Editing a nanobody against an RloB domain-containing protein

Target, an RloB domain-containing protein: MAKRKPTNKYYFSVEGETEQWYLKWLQDLINNMEQSVCKVSIDCPVKKNPLKHAKSLTVTKKIEVYHFFDYESDDPVHVQGFQTVMDNMKKAEQLGKQIKYKSGYSNFTFDLWIILHMADCNAPYVHRKHYLIPINKFFGEKFENMDEYKHEENYKRCLNKMNLTNVIDAIERARNIMKKNQENGCIMHQYKGYQYYKENPALSAWEAIEKILSDCKLL

Starting nanobody, numbered sequentially along the chain: QVQLQESGGGLVQAGGSLRLSCAASEHTDSLRALGWFRQAPGKEREFVAAILPRYDTTYYADSVKGRFTISRDNAKRTQYLQMSSLKPEDTAVYYCAALKGVLGRRLPEVYDYWGQGTQVTVSS

Co-folded model of the target and the binder:
């Protein structure tokens, strides 16, 4: 007789459908694991503005929401966009709805997180197209560009070639990236209580994934 | 087949320090995690700390964080648990363990190899 598992709910706001497809894939992966002590329910709408997202939420108890977004470059336009997202995250916390908004950034793209499922990434890629080579190699695909890879059918097919070992390896690789940044003396920048490295690679998106797996005792 | 042997347990006064060692019969670089667990009388075995050989990443139970440090010396095939600021509630038999698999490094039931245990007693 299968044991009934409690369901834990997790909240995200993401900036693109690929992040959403990833999180839904992760939900299905965990919920199919006998070893997990929990079922997970991941709420991950595409909402580029955390403040607008928070205003639309009905919150009955304190929740944490992770926002997945990119530190795209040191270009002032990109830096302003990154800071605007953090401004809206802070404003969302000030709505009086018991929301804690947490940063799930990637430098310089969520594709870094996907690469970490398959390999170490110790040197910066300077363009999105450079991720295509390891993606084609790992998934056994022949995509001509990243846009083709990110079509729904193709992206989901690739996700389904991964398993929980890949996710756990990605977390370990991400943690090591952040450890190396600290050891190398990189400056941890602060903006309205949110911390980040401007160095590529760097990311905090993995922290949300680690929390989910830890709560399920898969770590 | 890995054999593990703990040493360094004993009696210590509250606030004191103790270092546990765990010698392995073989190199452990291919293992996923090297861990320490403890079991107090009347309680279940609980996670204390782990070190992952891949990057020497460390993890700690909340109750020991900031007071205990796990480390390893690969050349000596030995892992260590440095315990500081010891409290009477740290009194337990301490076990070193090794995990081959990916899942559940905080769960004693998934660990593949175990030492015999060493007693740590913290007096008030």
């Amino acid at each position: 007789m299968a044991k009934r598992k409690p369901t834990n709910k997790y909240y995200f706001s993401v900036e693109g459908e690929t992040e959403q497809w990833y999180l839904k894939w992760l939900q299905d992966l965990i919920n199919n694991m006998e070893q997990s002590v929990c079922k997970v329910s991941i709420d991950c709408p595409v909402k580029k503005n955390p403040l607008k997202h928070a205003k639309s939420l009905t919150v009955t108890k304190k929740i944490e929401v992770y926002h997945f977004f990119d530190y795209e470059s040191d270009d002032p336009v990109h830096v302003q966009g990154f800071q605007t997202v953090m401004d809206n995250m802070k404003k969302a916390e000030q709505l009086g709805k018991q929301i804690k908004y947490k940063s799930g950034y990637s430098n310089f793209t969520f594709d870094l997180w996907i690469i970490l499922h398959m390999a170490d990434c110790n040197a910066p890629y300077v363009h999105r197209k450079h991720y295509l080579i390891p993606i084609n190699k790992f998934f056994g695909e022949k995509f001509e560009n990243m846009d083709e890879y990110k079509h729904e059918e193709n992206y989901k097919r690739c996700l389904n070639k991964m398993n929980l070992t890949n996710v756990i390896d990605a977390i370990e690789r991400a943690r090591n990236i952040m450890k190396k940044n600290q050891e190398n003396g990189c400056i941890m920048h602060q903006y309205k209580g949110y911390q980040y490295y401007k160095e590529n690679p760097a990311l905090s998106a993995w922290e949300a994934i680690e929390k989910i797996l830890s709560d399920c005792k898969l770590l | 087949q890995v054999q593990l042997q703990e040493s360094g347990g004993g009696l210590v006064q509250a606030g004191g320090s103790l270092r546990l060692s765990c010698a392995a019969s073989e190199h452990t670089d291919s293992l996923r995690a090297l861990g320490w667990f403890r079991q107090a009388p009347g309680k279940e075995r609980e996670f204390v700390a782990a070190i992952l050989p891949r990057y020497d990443t460390t993890y700690y139970a909340d109750s020991v964080k900031g007071r205990f440090t796990i480390s390893r010396d690969n050349a000596k095939r030995t892992q260590y648990l440095q315990m500081s600021s010891l409290k009477p509630e740290d009194t337990a038999v301490y076990y070193c363990a090794a995990l081959k698999g990916v899942l559940g490094r905080r769960l004693p039931e998934v660990y593949d190899y175990w030492g015999q245990g060493t007693q740590v007693t913290v007096s008030s």

All structures and outcomes here were predicted by computer, and none was measured in an experiment.

Round 1. Nanobody edits Arg54→Glu (CDR2) and Val102→His (CDR3) were predicted to weaken binding greatly. Arg54 had formed a salt bridge with target Asp169, and Val102 had rested against target Thr165 and Ile168. The variant could not be placed reliably. Repulsion between carboxylates or a poorly fitting histidine could have been responsible. The starting design remained the template.

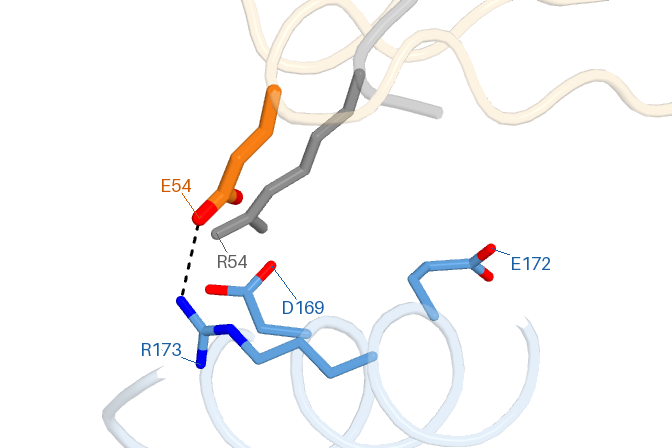
Arg54→Glu beside target Asp169, Glu172 and Arg173, with the old side chain gray, the new one orange and target residues blue. Only one of the repeated predictions is pictured each time, with dashes for its possible hydrogen bonds; only those that persist from model to model count as bonds in the text.

Round 2. With Tyr55→Glu (CDR2) and Leu107→Trp (CDR3), predicted binding was sharply reduced. Tyr55 had hydrogen-bonded to target Asp120 and lain across target Glu172, Arg173 and Asn176, while Leu107 had touched target Lys217. No dependable complex emerged. Glutamate probably suited those acidic neighbours poorly, though the bulky tryptophan may also have contributed.

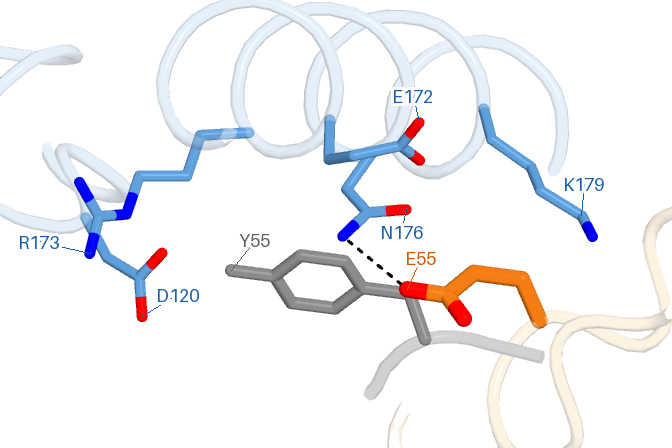
Tyr55→Glu with target Asp120, Glu172, Arg173, Asn176 and Lys179.

Round 3. Arg32→Leu (CDR1) and Tyr55→Val made the nanobody far less likely to bind, by the model. Arg32's salt bridges to target Asp169 and Glu172 disappeared, as did Tyr55's contacts. The nanobody sat differently, with Leu32 against target Leu219 and Val55 against target Leu164 and Leu218, suggesting that the lost contacts had helped orient it.

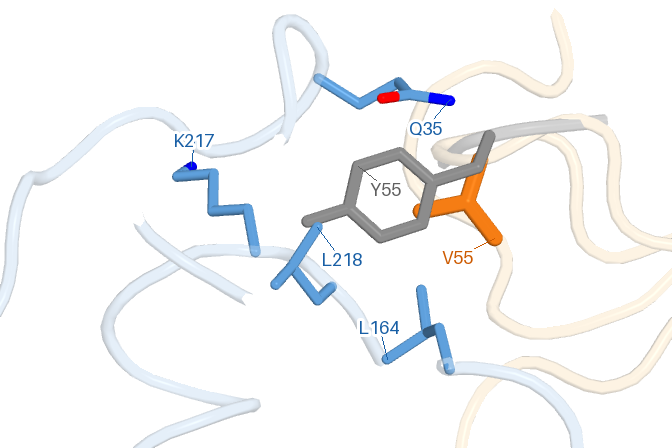
Tyr55→Val near target Leu164 and Leu218, with the old binder overlaid on the new pose.

Round 4. Val102→Trp and Leu103→Gln, both in CDR3, were predicted to diminish binding severely. The original pair had covered a largely nonpolar target patch including Leu164, Ile168 and Leu218. The variant's position was uncertain, but tryptophan may have crowded the patch, and burying a polar glutamine there would likely be costly.

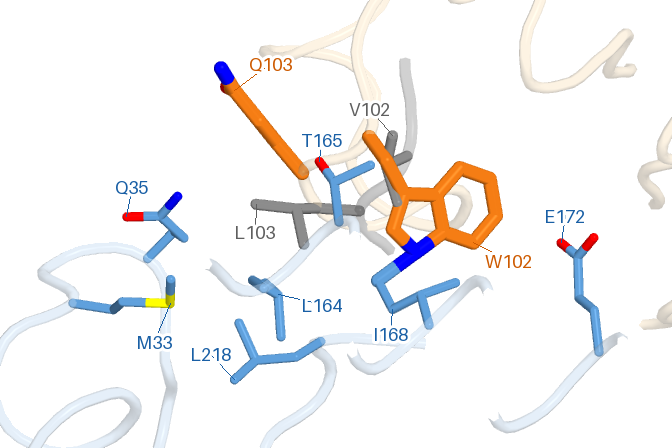
Val102→Trp and Leu103→Gln among target Leu164, Thr165, Ile168 and Leu218.

Round 5. Leu52→Met (CDR2) and Arg105→Leu (CDR3) were predicted to strengthen binding. Each position kept its target partner, Glu172 and Leu219 respectively, and leucine was plausibly the better match for nonpolar Leu219. Nanobody Thr57, the Thr58 backbone and Tyr59 gained hydrogen bonds to target Glu172, Arg175 and Glu210, in that order, although some packing elsewhere was lost. Both edits entered the template.

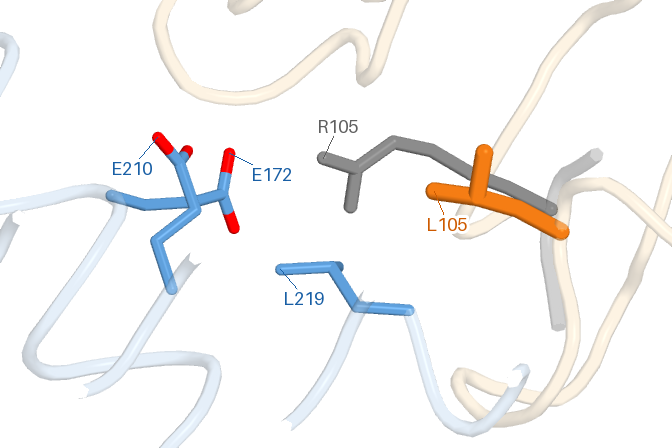
Arg105→Leu with target Glu172, Glu210 and Leu219.

Round 6. After Met52→Lys and Thr57→His in CDR2, predicted binding was much reduced. Lys52 gained a salt bridge to target Glu172, but nanobody Arg32 lost its own, and His57 lacked threonine's hydrogen bond there. The recently gained bonds from nanobody Thr58 and Tyr59 also vanished. The added charge pair apparently could not compensate for a disturbed network.

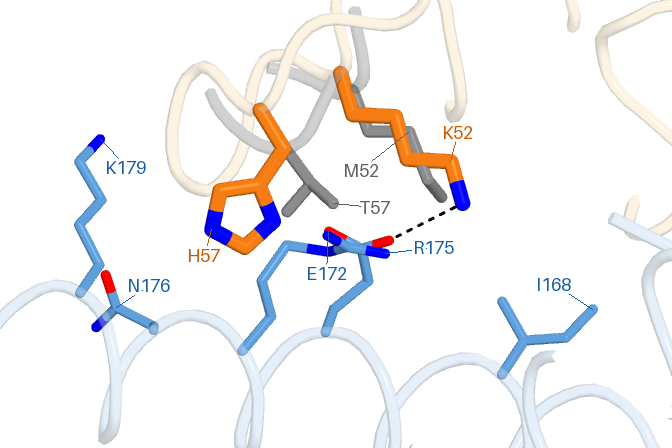
Met52→Lys and Thr57→His near target Glu172, Arg175 and Asn176.

Round 7. Arg54→Lys with Val102→Ser was predicted to weaken binding. Lys54 lost the salt bridge to target Asp169 yet stayed near the positive target Arg173, so keeping the charge did not preserve the contact. The small, polar Ser102 gave up valine's packing against target Thr165 and Ile168. Either loss could have mattered.

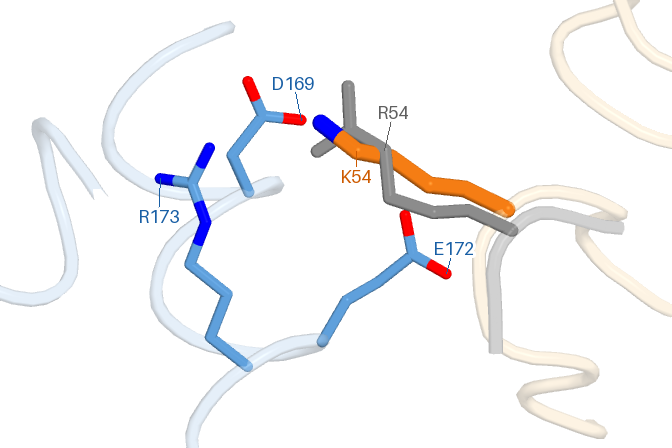
Arg54→Lys beside target Asp169, Glu172 and Arg173.

Round 8. Thr57→Val and Leu103→Ile made the design more likely to bind, by the model. Val57 still lay against target Glu172 and Arg175, suggesting that threonine's shape mattered more than its hydrogen bond. Ile103 kept contact with target Leu164 and here also reached target Leu218, perhaps fitting the nonpolar patch better. The pair was carried forward.

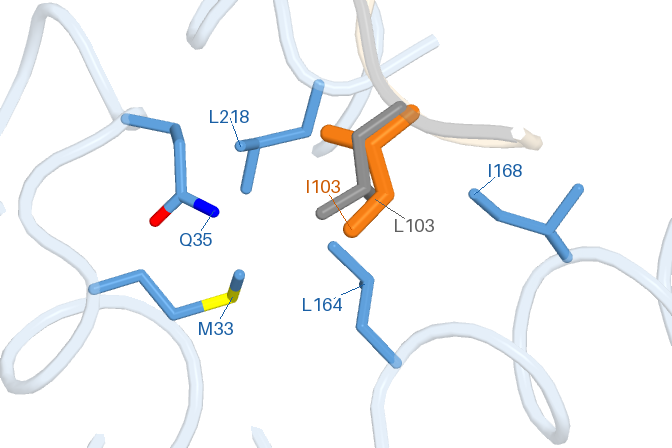
Leu103→Ile among target Gln35, Leu164, Ile168 and Leu218.

Round 9. Tyr55→Leu and Leu107→Ile were predicted to diminish binding greatly. Both positions retained their packing, but Leu55 could not hydrogen-bond to target Asp120. Nanobody Arg54 switched from target Asp169 to Asp120, and nanobody Arg106 lost its bond to the target Leu219 backbone. Removing the tyrosine hydroxyl may have unsettled the interface, though Ile107 could share responsibility.

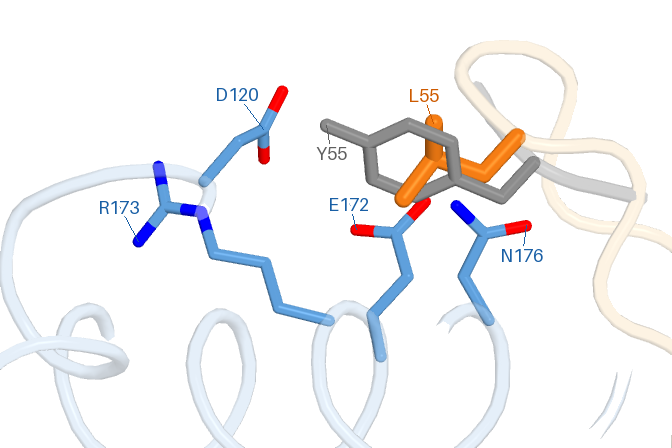
Tyr55→Leu with target Asp120, Glu172, Arg173 and Asn176.

Round 10. With Tyr59→Arg (CDR2) and Arg106→Thr (CDR3), predicted binding was heavily reduced. Arg59 replaced a hydrogen bond to target Glu210 with a salt bridge, but lay near the positive target Arg175. The short Thr106 only grazed the target, losing arginine's hydrogen bonds to target Ser214 and the Leu219 backbone. Repulsion and lost reach probably outweighed the new bridge.

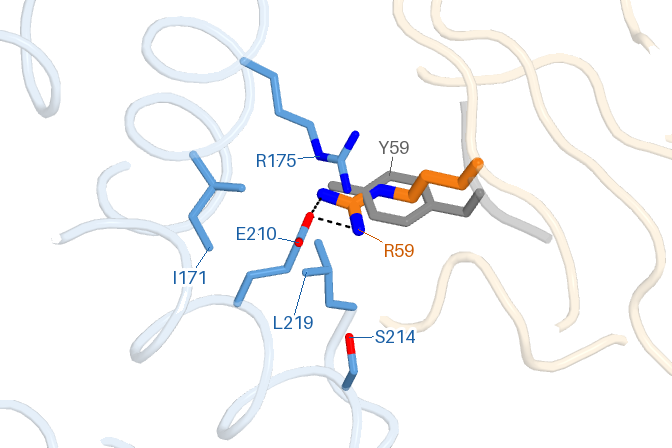
Tyr59→Arg near target Arg175, Glu210 and Leu219.

Round 11. Ala33→Val (CDR1) and Leu107→Arg were predicted to boost binding. Arg107 preserved the packing against target Lys217 and added hydrogen bonds to the backbone of target Gln35 and Lys217, a role suited to a long hydrogen-bond donor. Position 33 had no persistent target contact before or after, although an indirect effect remained possible. This variant became the template.

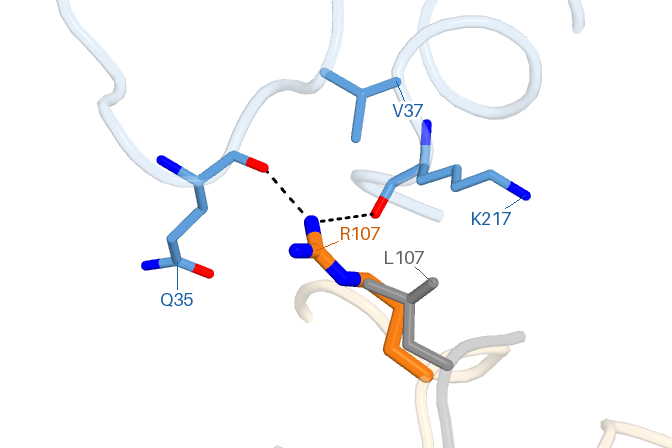
Leu107→Arg beside target Gln35, Val37 and Lys217.

Round 12. Tyr59→Asn and Ile103→Leu left the nanobody much less likely to bind, by the model. Asn59 hydrogen-bonded to target Arg175 but lost tyrosine's bond to target Glu210 and its packing against Glu210 and Leu219. Leu103 touched target Leu164 and Leu218 and had served in earlier templates, making the missing ring the likelier cause.

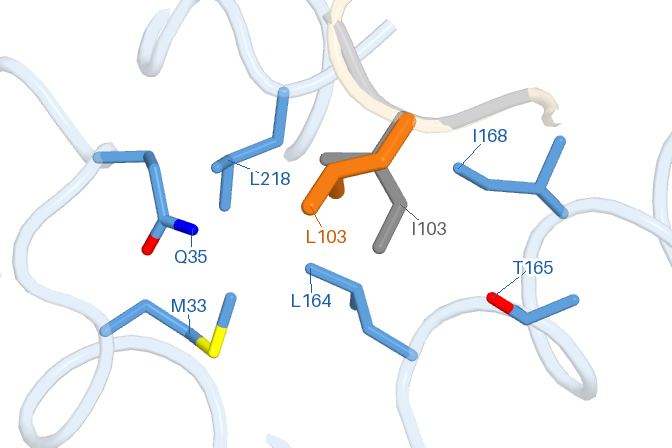
Ile103→Leu among target Leu164, Thr165, Ile168 and Leu218.

Round 13. Arg32→Val plus Ile103→Val was predicted to weaken binding severely. No trustworthy arrangement was obtained. Valine could not reproduce Arg32's salt bridges to target Asp169 and Glu172, and shortening Ile103 may have loosened its contact with target Leu164.

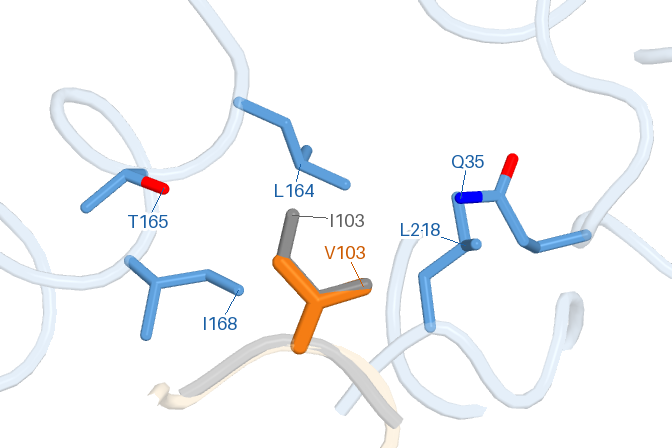
Ile103→Val with target Leu164, Ile168 and Leu218.

Round 14. Following Val102→Tyr and Arg106→Tyr, predicted binding was greatly reduced. The model could not position this variant with confidence. A ring may have been too large for valine's place against target Thr165 and Ile168, and Tyr106 may have missed arginine's bonds to target Ser214 and Leu219.

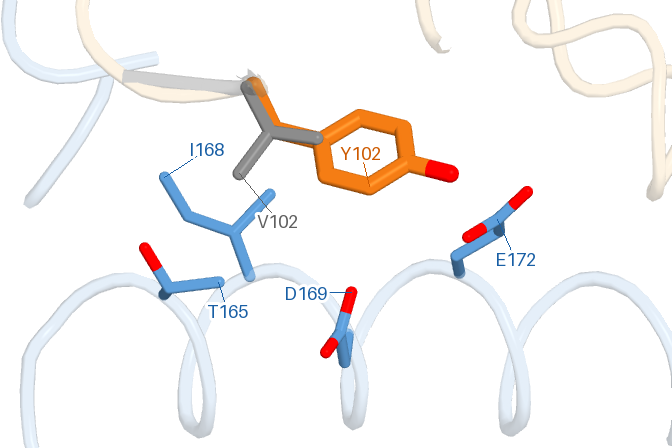
Val102→Tyr near target Thr165 and Ile168, with the variant overlaid on the earlier design's pose.

Round 15. Gly104→Ala and Leu105→Met in CDR3 left predicted binding essentially unchanged. Ala104 kept the backbone-to-backbone hydrogen bond with target Leu218, and Met105 offered target Leu219 another nonpolar partner. Both conservative edits seemed tolerated, but the template was kept as it was.

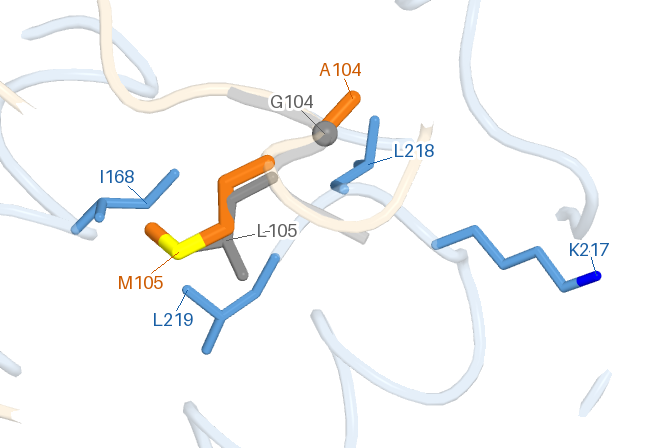
Gly104→Ala and Leu105→Met beside target Lys217, Leu218 and Leu219.

Round 16. Val102→Met and Ile103→Trp were predicted to diminish binding sharply. No reliable complex formed in the model. Both side chains remained hydrophobic, so excess bulk against target Leu164, Thr165 and Ile168, where the smaller pair had sat, was a plausible explanation.

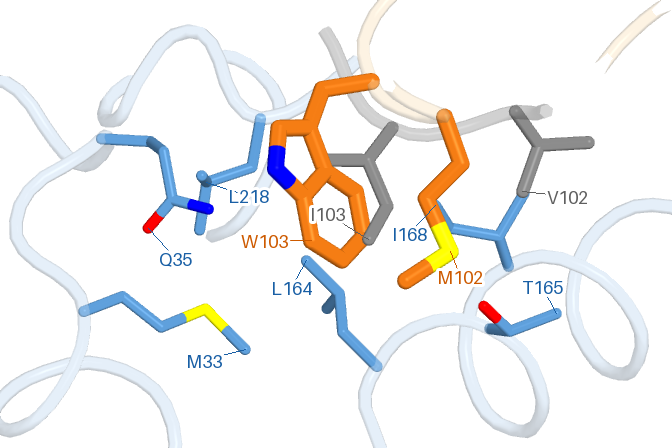
Val102→Met and Ile103→Trp among target Leu164, Thr165, Ile168 and Leu218.

Round 17. Arg54→Gln and Thr58→Asn in CDR2 made binding less likely, by the model. Neutral Gln54 lost the template's salt bridges to target Asp169 and Glu172 and merely brushed target Arg173. Asn58 lacked the backbone bond to target Arg175. Nanobody Arg32 and Met52 also let go of target Glu172, suggesting a wider loosening.

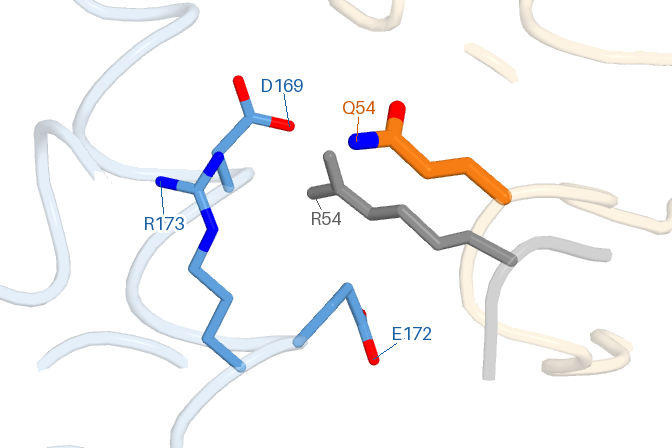
Arg54→Gln beside target Asp169, Glu172 and Arg173.

The best design was the template from round 11, carrying Ala33→Val, Leu52→Met, Thr57→Val, Leu103→Ile, Arg105→Leu and Leu107→Arg. Its interface was modelled with confidence, and predicted binding was greatly improved over the start.

Final nanobody: QVQLQESGGGLVQAGGSLRLSCAASEHTDSLRVLGWFRQAPGKEREFVAAIMPRYDVTYYADSVKGRFTISRDNAKRTQYLQMSSLKPEDTAVYYCAALKGVIGLRRPEVYDYWGQGTQVTVSS

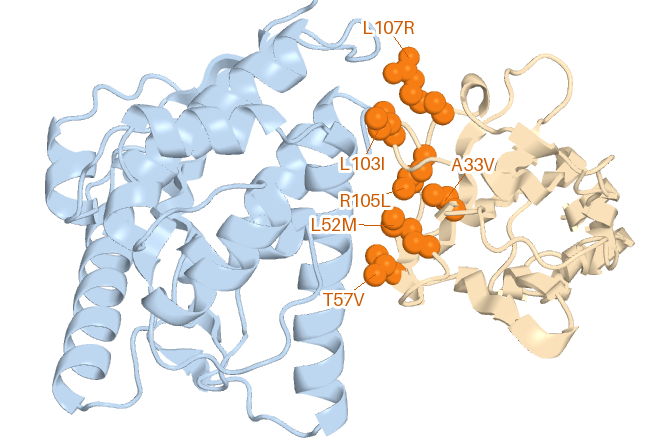
The final complex, with the target pale blue, the binder pale orange and side chains that differ from the start as orange spheres.

Because edits came in pairs, preferences at single positions remained inferences. Facing the target's acidic Asp120, Asp169 and Glu172, the predictions favored arginines at nanobody positions 32 and 54 and tyrosine at 55, with Met52 and Val57 packed alongside. They also favored tyrosine at 59, which supplied both packing and a hydrogen bond to target Glu210.

Against the target's nonpolar Leu164, Ile168 and Leu219, the predictions favored compact, branched side chains at nanobody positions 102 and 103 and leucine or methionine at 105. Glycine or alanine suited 104, and arginines at 106 and 107 reached the target backbone. Designs fared worse in the model when they enlarged position 102 or made it polar, replaced Tyr55 or Tyr59, or gave up Arg32, Arg54 or Arg106, and new salt bridges did not help when established contacts were lost along the way.